# Interface mutations in a minibinder against an HxlR-family regulator

The target was an HxlR-family transcriptional regulator from Pseudomonadota.

Target sequence: MTEDVRSPPADVFKEACISRRILESLADKWALLLIHRLASGPARTAELRRCIGGISEKMLIQTLRRLERNGFVVRRSFNEVPPRVEYSLTALGASLSEPIRAFDTWVERNIAAVTAAQQAFDGRKD

Starting binder sequence: GVEDLTKEELQVRLKMTLYDIVGLKEKREATADTASDEEKAEINRQISINLDIASPYFREIQRRA

This is the structural model for those sequences.
């Protein structure tokens, strides 16, 4: 029997490579903003453009496609006149929104205290 | 290790690292026309380092799910 000194199975290294590619795609300001907005519920592209100032329609669609490809959003098309398309978070996408929302909630709860501390500091003559 | 961090600690660390990468990407875009080849390479190196920092947090969150 030949002793085989090999690295862990290819699945371990493949998983690490996939995780890195997913994180690189997710580390995008538009992607993070879209996930944040979609955590509040399904939305159409027009709604997303209104909520996310400065994003072009082309950039919005490209970002949504990347999020869909990675399993973070799902697109639903309705047979209506005019046609209606909605985007929503998958369970995986929702799991990523928790840390973003937790931080935003902390800021909302603490903005008065932070503002007061800033004003007191700025008013000092040291 | 990452196995010892709470879910909340993992999420905070992942989020902060993701925003650091976003900032580096914005710097790369903002300086694309004026940065030297060396400056561009340094920005890309910092992005790569931060991706490597973030990966174990992401994998551990997924493992626990």
């Amino acid at each position: 029997m030949t002793e085989d000194v090999r690295s862990p199975p290819a699945d371990v290294f493949k998983e690490a490579c996939i995780s890195r590619r997913i994180l690189e795609s997710l580390a995008d300001k538009w992607a993070l903003l879209l996930i944040h907005r979609l955590a509040s519920g399904p939305a159409r592209t027009a709604e997303l453009r209104r909520c996310i100032g400065g994003i072009s329609e082309k950039m919005l669609i490209q970002t949504l496609r990347r999020l869909e490809r990675n399993g973070f959003v799902v697109r639903r098309s309705f047979n209506e006149v005019p046609p209606r398309v909605e985007y929503s978070l998958t369970a995986l996408g929702a799991s990523l929104s928790e840390p973003i929302r937790a931080f935003d909630t902390w800021v909302e709860r603490n903005i008065a205290a932070v503002t007061a501390a800033q004003q007191a500091f700025d008013g000092r003559k040291d | 290790g990452v196995e010892d961090l709470t879910k909340e600690e993992l999420q905070v660390r992942l989020k902060m690292t993701l925003y650091d990468i976003v900032g580096l990407k914005e710097k790369r875009e903002a300086t694309a026309d004026t940065a030297s080849d060396e400056e561009k390479a340094e920005i890309n190196r910092q992005i790569s380092i931060n991706l490597d920092i973030a990966s174990p947090y992401f994998r551990e969150i997924q493992r626990r799910a």

None of these binders was made or assayed, and all structures and binding effects are predictions.

## K25→W

The predicted effect of K25→W was to weaken binding. In the starting design, K25 on the binder's first helix hydrogen-bonded to the backbone of target E24 and A27. The variant could not be placed reliably on the target, possibly because a rigid indole cannot reach backbone carbonyls as a flexible lysine can. The starting design remained the current lead.

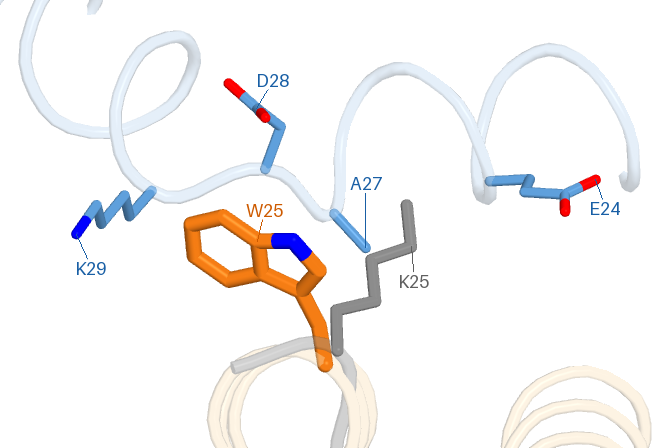
K25→W overlaid on the earlier design's pose, with the old side chain in gray, the new one in orange and target E24, A27, D28 and K29 in blue. In every panel, a dashed line is a polar contact in that particular model; the text goes by what most predictions agree on, which may be fewer bonds.

## Q11→G

For the Q11→G variant, predicted binding was essentially unchanged. Q11, on the binder's first helix, had rested against target P99, whereas glycine only grazed P99 and I100. New contacts may have compensated, since binder K7 met target E98 and P99, and binder E8 met target A102. The variant was not adopted.

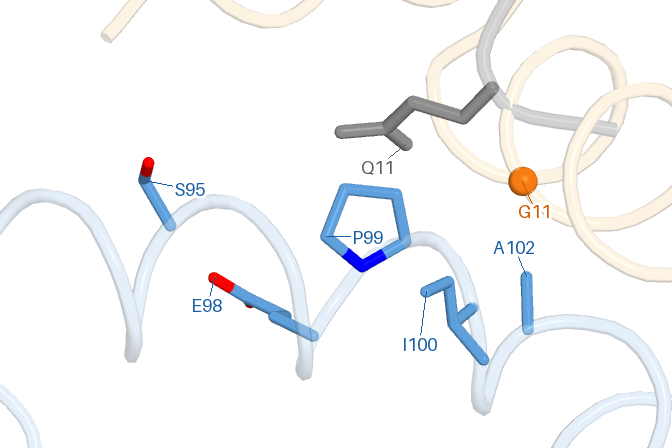
Q11→G beside target S95, E98, P99, I100 and A102.

## A54→L + F58→V

The expected effect of A54→L + F58→V on affinity was detrimental. On the binder's second helix, A54 had brushed target L23, while F58 lay against target S19, I22 and L23. The variant had no dependable bound arrangement. Leucine may have crowded the interface, or valine may have left a gap where the ring had been, but the two effects could not be separated. Neither mutation was kept.

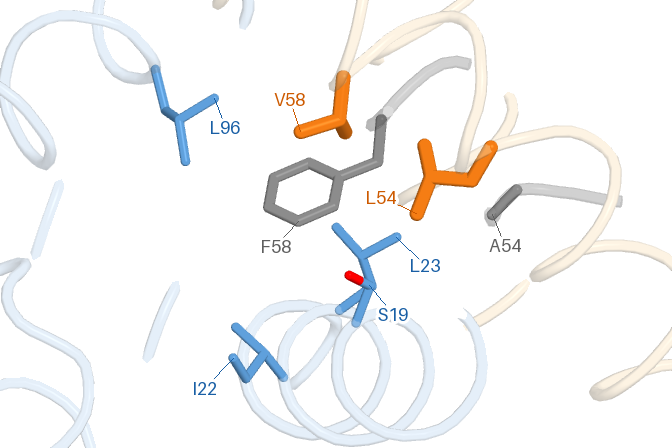
A54→L + F58→V with target S19, I22, L23 and L96.

## K15→M

With K15→M, predicted binding went up sharply. The lysine on the binder's first helix had contacted only target I100, whereas methionine nestled among L32, P99, I100 and F103. This nonpolar patch probably suited a flexible, uncharged side chain much better than one whose charge is costly to bury. Nearby, binder E8 gained a salt bridge to target R109, and binder Q11 and V12 reached target A102 and W106, respectively. The variant became the current lead.

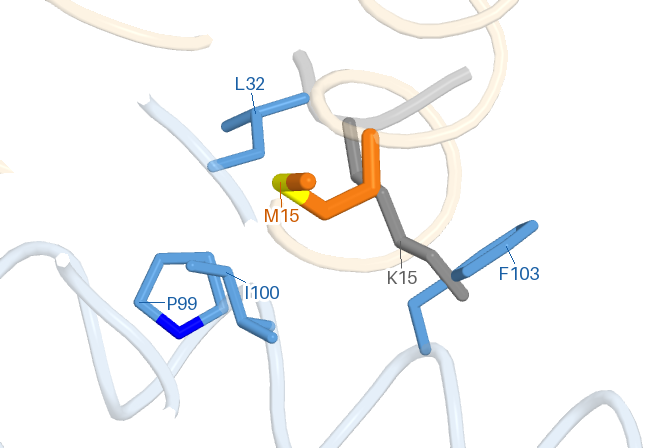
K15→M among target L32, P99, I100 and F103.

## V22→I

Compared with the current lead, the V22→I variant ranked about equally for predicted binding. Either side chain at this first-helix position lay against target A27, D28 and K29, so the extra carbon found no new partner. Binder L18 gained contact with target A27, while binder L14 and F58 lost target P99 and L96, respectively. Valine was retained.

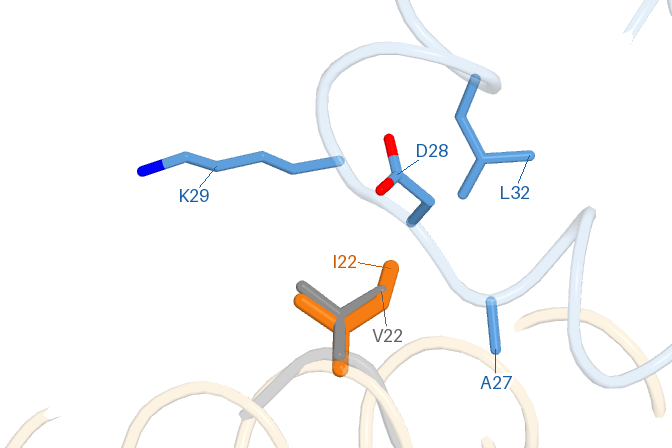
V22→I next to target A27, D28, K29 and L32.

## V12→T

For the binder mutation V12→T, the computed verdict was a large loss. Valine on the first helix had sat against target F103 and W106, but threonine held no stable contact. The two are similar in shape, which suggests that the hydroxyl was poorly suited to this aromatic surface. The salt bridge from binder E8 to target R109 also disappeared, as did the contacts of binder Q11 and L14 with target A102 and P99. The mutation was discarded.

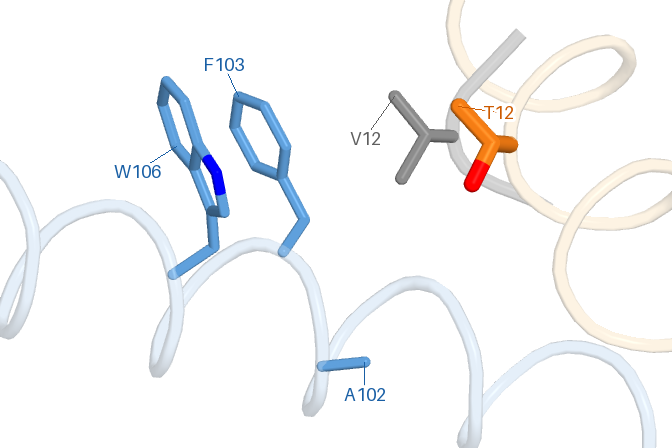
Binder V12→T with target A102, F103 and W106.

## V22→Y + S48→K

V22→Y + S48→K was predicted to weaken binding greatly. Binder V22 had fitted against target A27, D28 and K29, and S48, on the binder's second helix, had hydrogen-bonded to target R20. The variant's position on the target was uncertain. Tyrosine may have been too large for the target loop, and lysine would have brought a positive charge close to an arginine, but neither mutation was examined alone. Both were dropped.

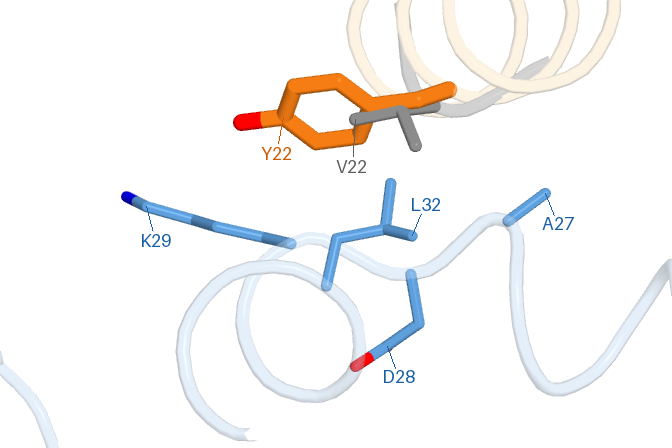
V22→Y near target A27, D28, K29 and L32.

## L14→M

For the L14→M variant, modelled binding persisted at about the same level. Both side chains reached target P99 from the binder's first helix, so this contact appeared to accept either nonpolar shape. Binder F58 lost touch with target L96 at no evident cost. The current lead kept its leucine.

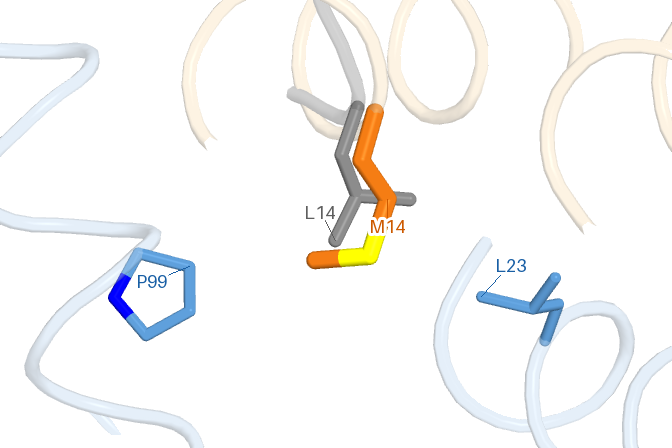
L14→M alongside target L23 and P99.

## M16→Y

The effect of M16→Y on predicted affinity was strongly detrimental. Methionine on the binder's first helix had leaned on target F103, whereas tyrosine found no lasting partner. Binder E8, Q11 and V12 also lost their respective contacts with target R109, A102 and F103. A stiff ring probably could not adapt to the space that methionine had occupied, and so unsettled this stretch of helix. Methionine stayed.

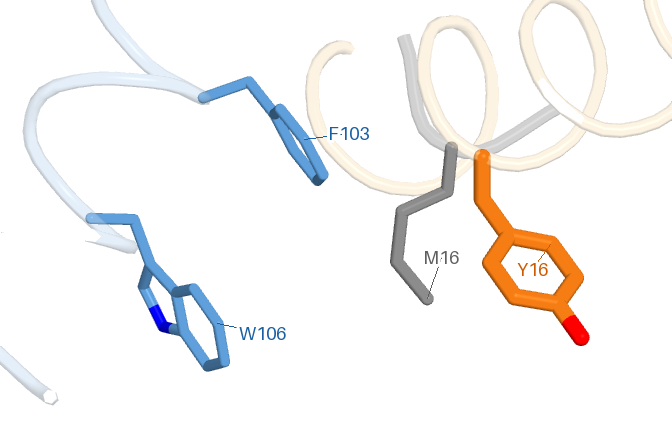
M16→Y with target F103 and W106.

## Q62→L

With Q62→L, predicted binding went down. Q62, near the end of the binder's second helix, had only skimmed target L92 and S95, and leucine made no consistent contact. Binder L14 and F58 lost target P99 and L96, but the same losses had accompanied V22→I without penalty. The contacts therefore did not clearly explain the result. The mutation was not carried forward.

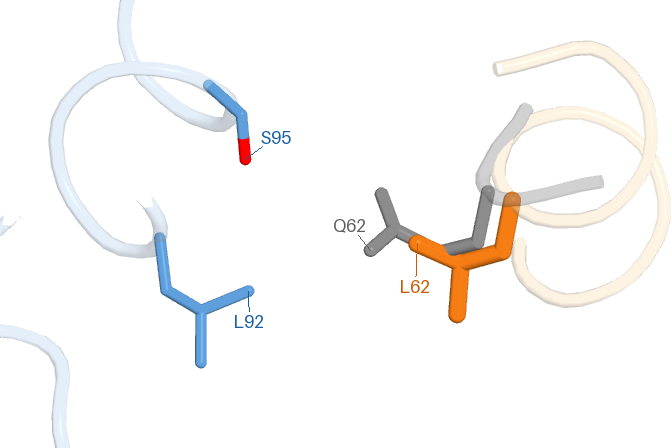
Q62→L near target L92 and S95.

## S55→V + R59→M

Against the current lead, the S55→V + R59→M variant ranked higher for predicted binding. Both original residues, on the binder's second helix, had made only glancing contacts. Binder V55 now settled against target A16, S19 and R20, and binder M59 against target E15 and A16, although binder F58 lost target I22. Nonpolar side chains probably covered the alanine and the neighboring side-chain carbons more closely, though the gain could not be assigned to either mutation alone. Both joined K15→M in the current lead.

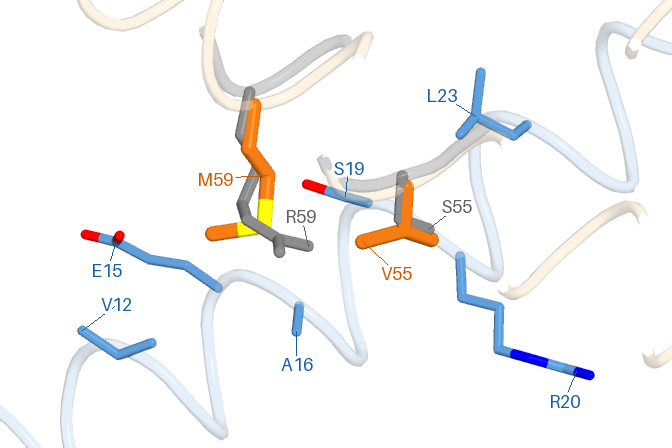
S55→V + R59→M with target V12, E15, A16, S19, R20 and L23.

## E8→P + S48→T

The computed verdict on E8→P + S48→T was a loss. On the binder's first helix, proline gave up the salt bridge to target R109 and made no steady contact in its place. On the second, threonine only brushed target R20, to which serine had hydrogen-bonded. Either lost interaction could have mattered, as could proline's tendency to disrupt helices. The current lead was unchanged.

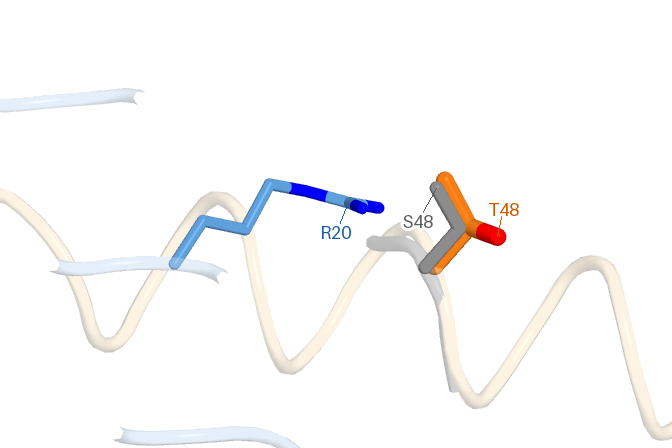
S48→T beside target R20.

## Q11→V

The modelled effect of Q11→V was to weaken binding severely. In the current lead, binder Q11 lay across target E98, P99 and A102, of which valine retained only P99. Binder V12 lost target F103 and binder M15 lost target L32, while binder L18 gained target A27. Since glycine had been tolerated here in the starting design, shorter reach alone seemed an unlikely cause. Valine's branching next to the backbone may instead have hindered the seating of the helix. The mutation was rejected.

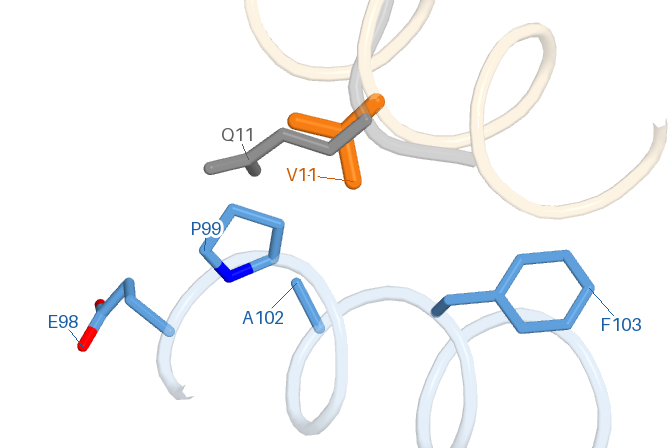
Q11→V with target E98, P99, A102 and F103.

## L18→I

For the L18→I variant, binding was expected to remain much the same. Leucine on the binder's first helix had contacted target L23, and isoleucine reached A27 and L32 as well, while binder V12 lost target F103. The site apparently accepted either isomer, and wider contact brought no predicted advantage. Leucine was kept.

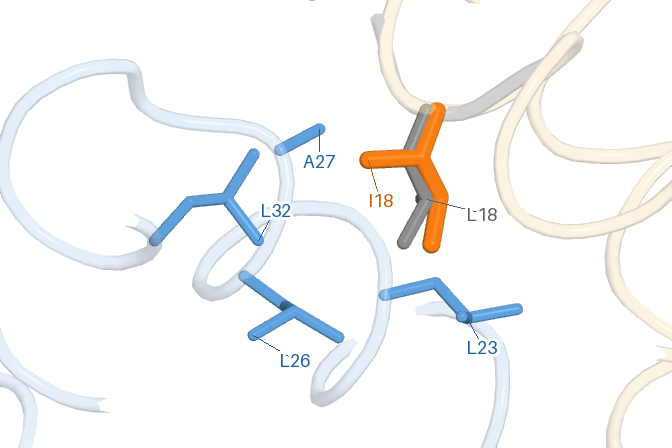
L18→I among target L23, L26, A27 and L32.

## L18→E + D52→E

The predicted effect of L18→E + D52→E on affinity was highly detrimental. Binder L18 had rested on target L23, and D52, on the binder's second helix, had formed a salt bridge with target R20. No trustworthy complex emerged for the variant. Burying a carboxylate at binder position 18 was a plausible cause, but the longer acid at position 52 could also have misaligned the salt bridge. Neither mutation was adopted.

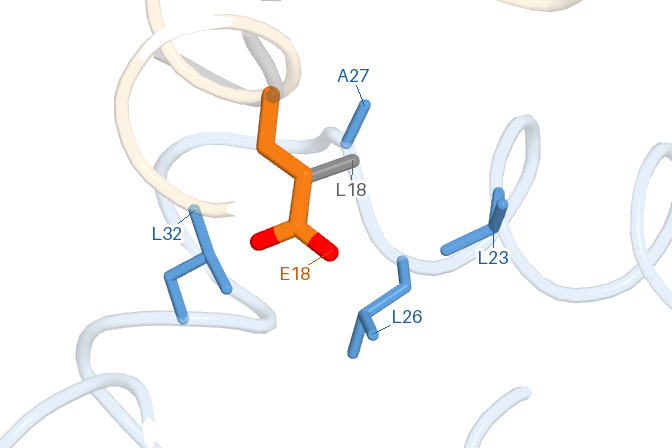
L18→E overlaid on the earlier design's pose, with target L23, L26, A27 and L32.

## V55→W

With V55→W, computed binding fell steeply. Tryptophan contacted target A16, S19 and R20, just as valine had, but binder M59, a helical turn away, lost target E15 and A16. The bulky indole may have propped the binder's second helix away from the target at a site better suited to a compact nonpolar residue. Valine remained.

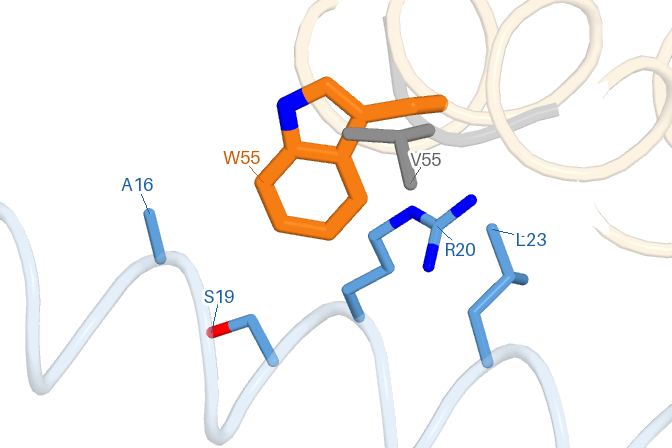
V55→W with target A16, S19, R20 and L23.

## F58→W

Relative to the current lead, the F58→W variant ranked about equally for predicted binding. Tryptophan on the binder's second helix preserved the contacts with target S19 and L23 and extended to F72, L92 and L96. There was evidently room for a larger ring, but the contacts did not explain why it gave no benefit. Phenylalanine was retained.

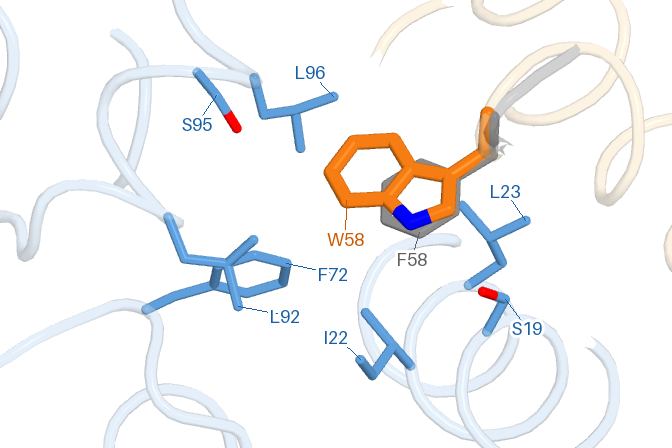
F58→W amid target S19, I22, L23, F72, L92, S95 and L96.

## Q11→G

For Q11→G, now made alongside M15, V55 and M59, the computed verdict was a gain. Glycine gave up glutamine's contacts with target E98 and A102 and only grazed P99. Binder V12 gained target A102, and binder M16 gained target W106. Meanwhile, binder K7 exchanged its salt bridge to target E98 for a packing contact, and binder M15 lost target L32.

Removing the side chain may have let the first helix settle more favorably against the target. The same mutation had been neutral in the starting design, so its value appeared to depend on the mutations acquired since. It was carried forward.

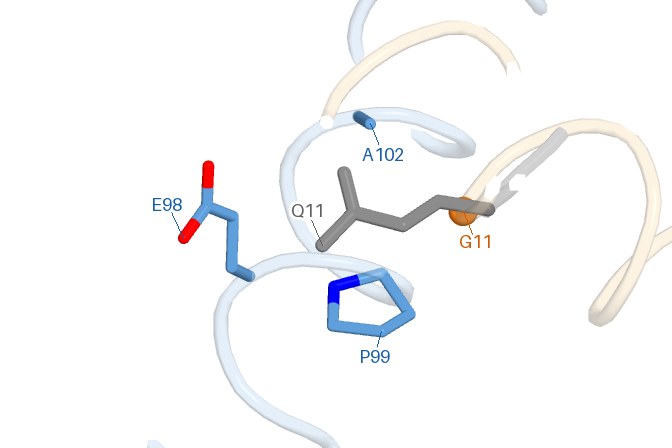
Q11→G next to target E98, P99 and A102.

## Q11→G + K15→M + S55→V + R59→M

The best design overall carried these four mutations. It ranked far above the starting design for predicted binding, and its interface was modelled with confidence.

Final binder sequence: GVEDLTKEELGVRLMMTLYDIVGLKEKREATADTASDEEKAEINRQISINLDIAVPYFMEIQRRA

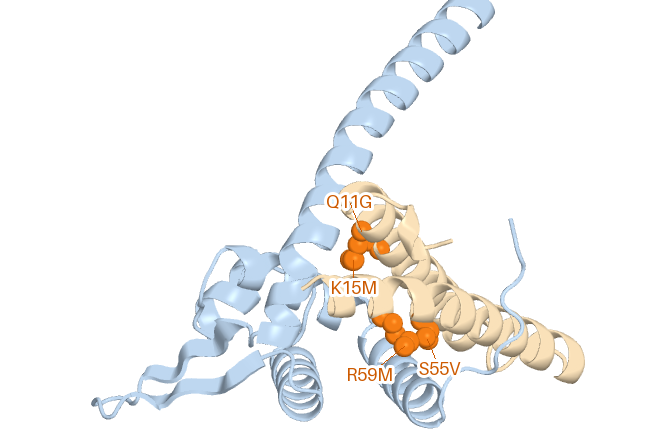
The final complex, with the target in pale blue, the binder in pale orange and the side chains that differ from the start as orange spheres.

## What the predictions favored

On the binder's first helix, the predictions favored nonpolar side chains facing target P99, I100, A102, F103 and W106. Methionine at binder position 15 gave the largest predicted gain, and V12 and M16 were both sensitive to replacement. Position 11 did best as glycine once the other mutations were present. Further along, binder position 18 accepted leucine or isoleucine, and position 22 accepted valine or isoleucine against target A27, D28 and K29.

On the second helix, the preferred arrangement paired a compact V55 with M59 around target A16, and placed phenylalanine or tryptophan at binder position 58 against target S19 and L23. Polar contacts completed the modelled interface: binder E8 with target R109, binder K25 with the backbone of target E24 and A27, binder S48 and D52 with target R20, and binder Q62 with target S95.

The predictions disfavored a polar threonine at binder position 12, a charged lysine at 15, a branched valine at 11, leucine at 62, and bulky rings at 16, 25 and 55. Proline at 8, glutamate at 18 or 52, tyrosine at 22, lysine or threonine at 48, leucine at 54 and valine at 58 appeared only in unfavorable pairs, so the case for avoiding each of them was less certain.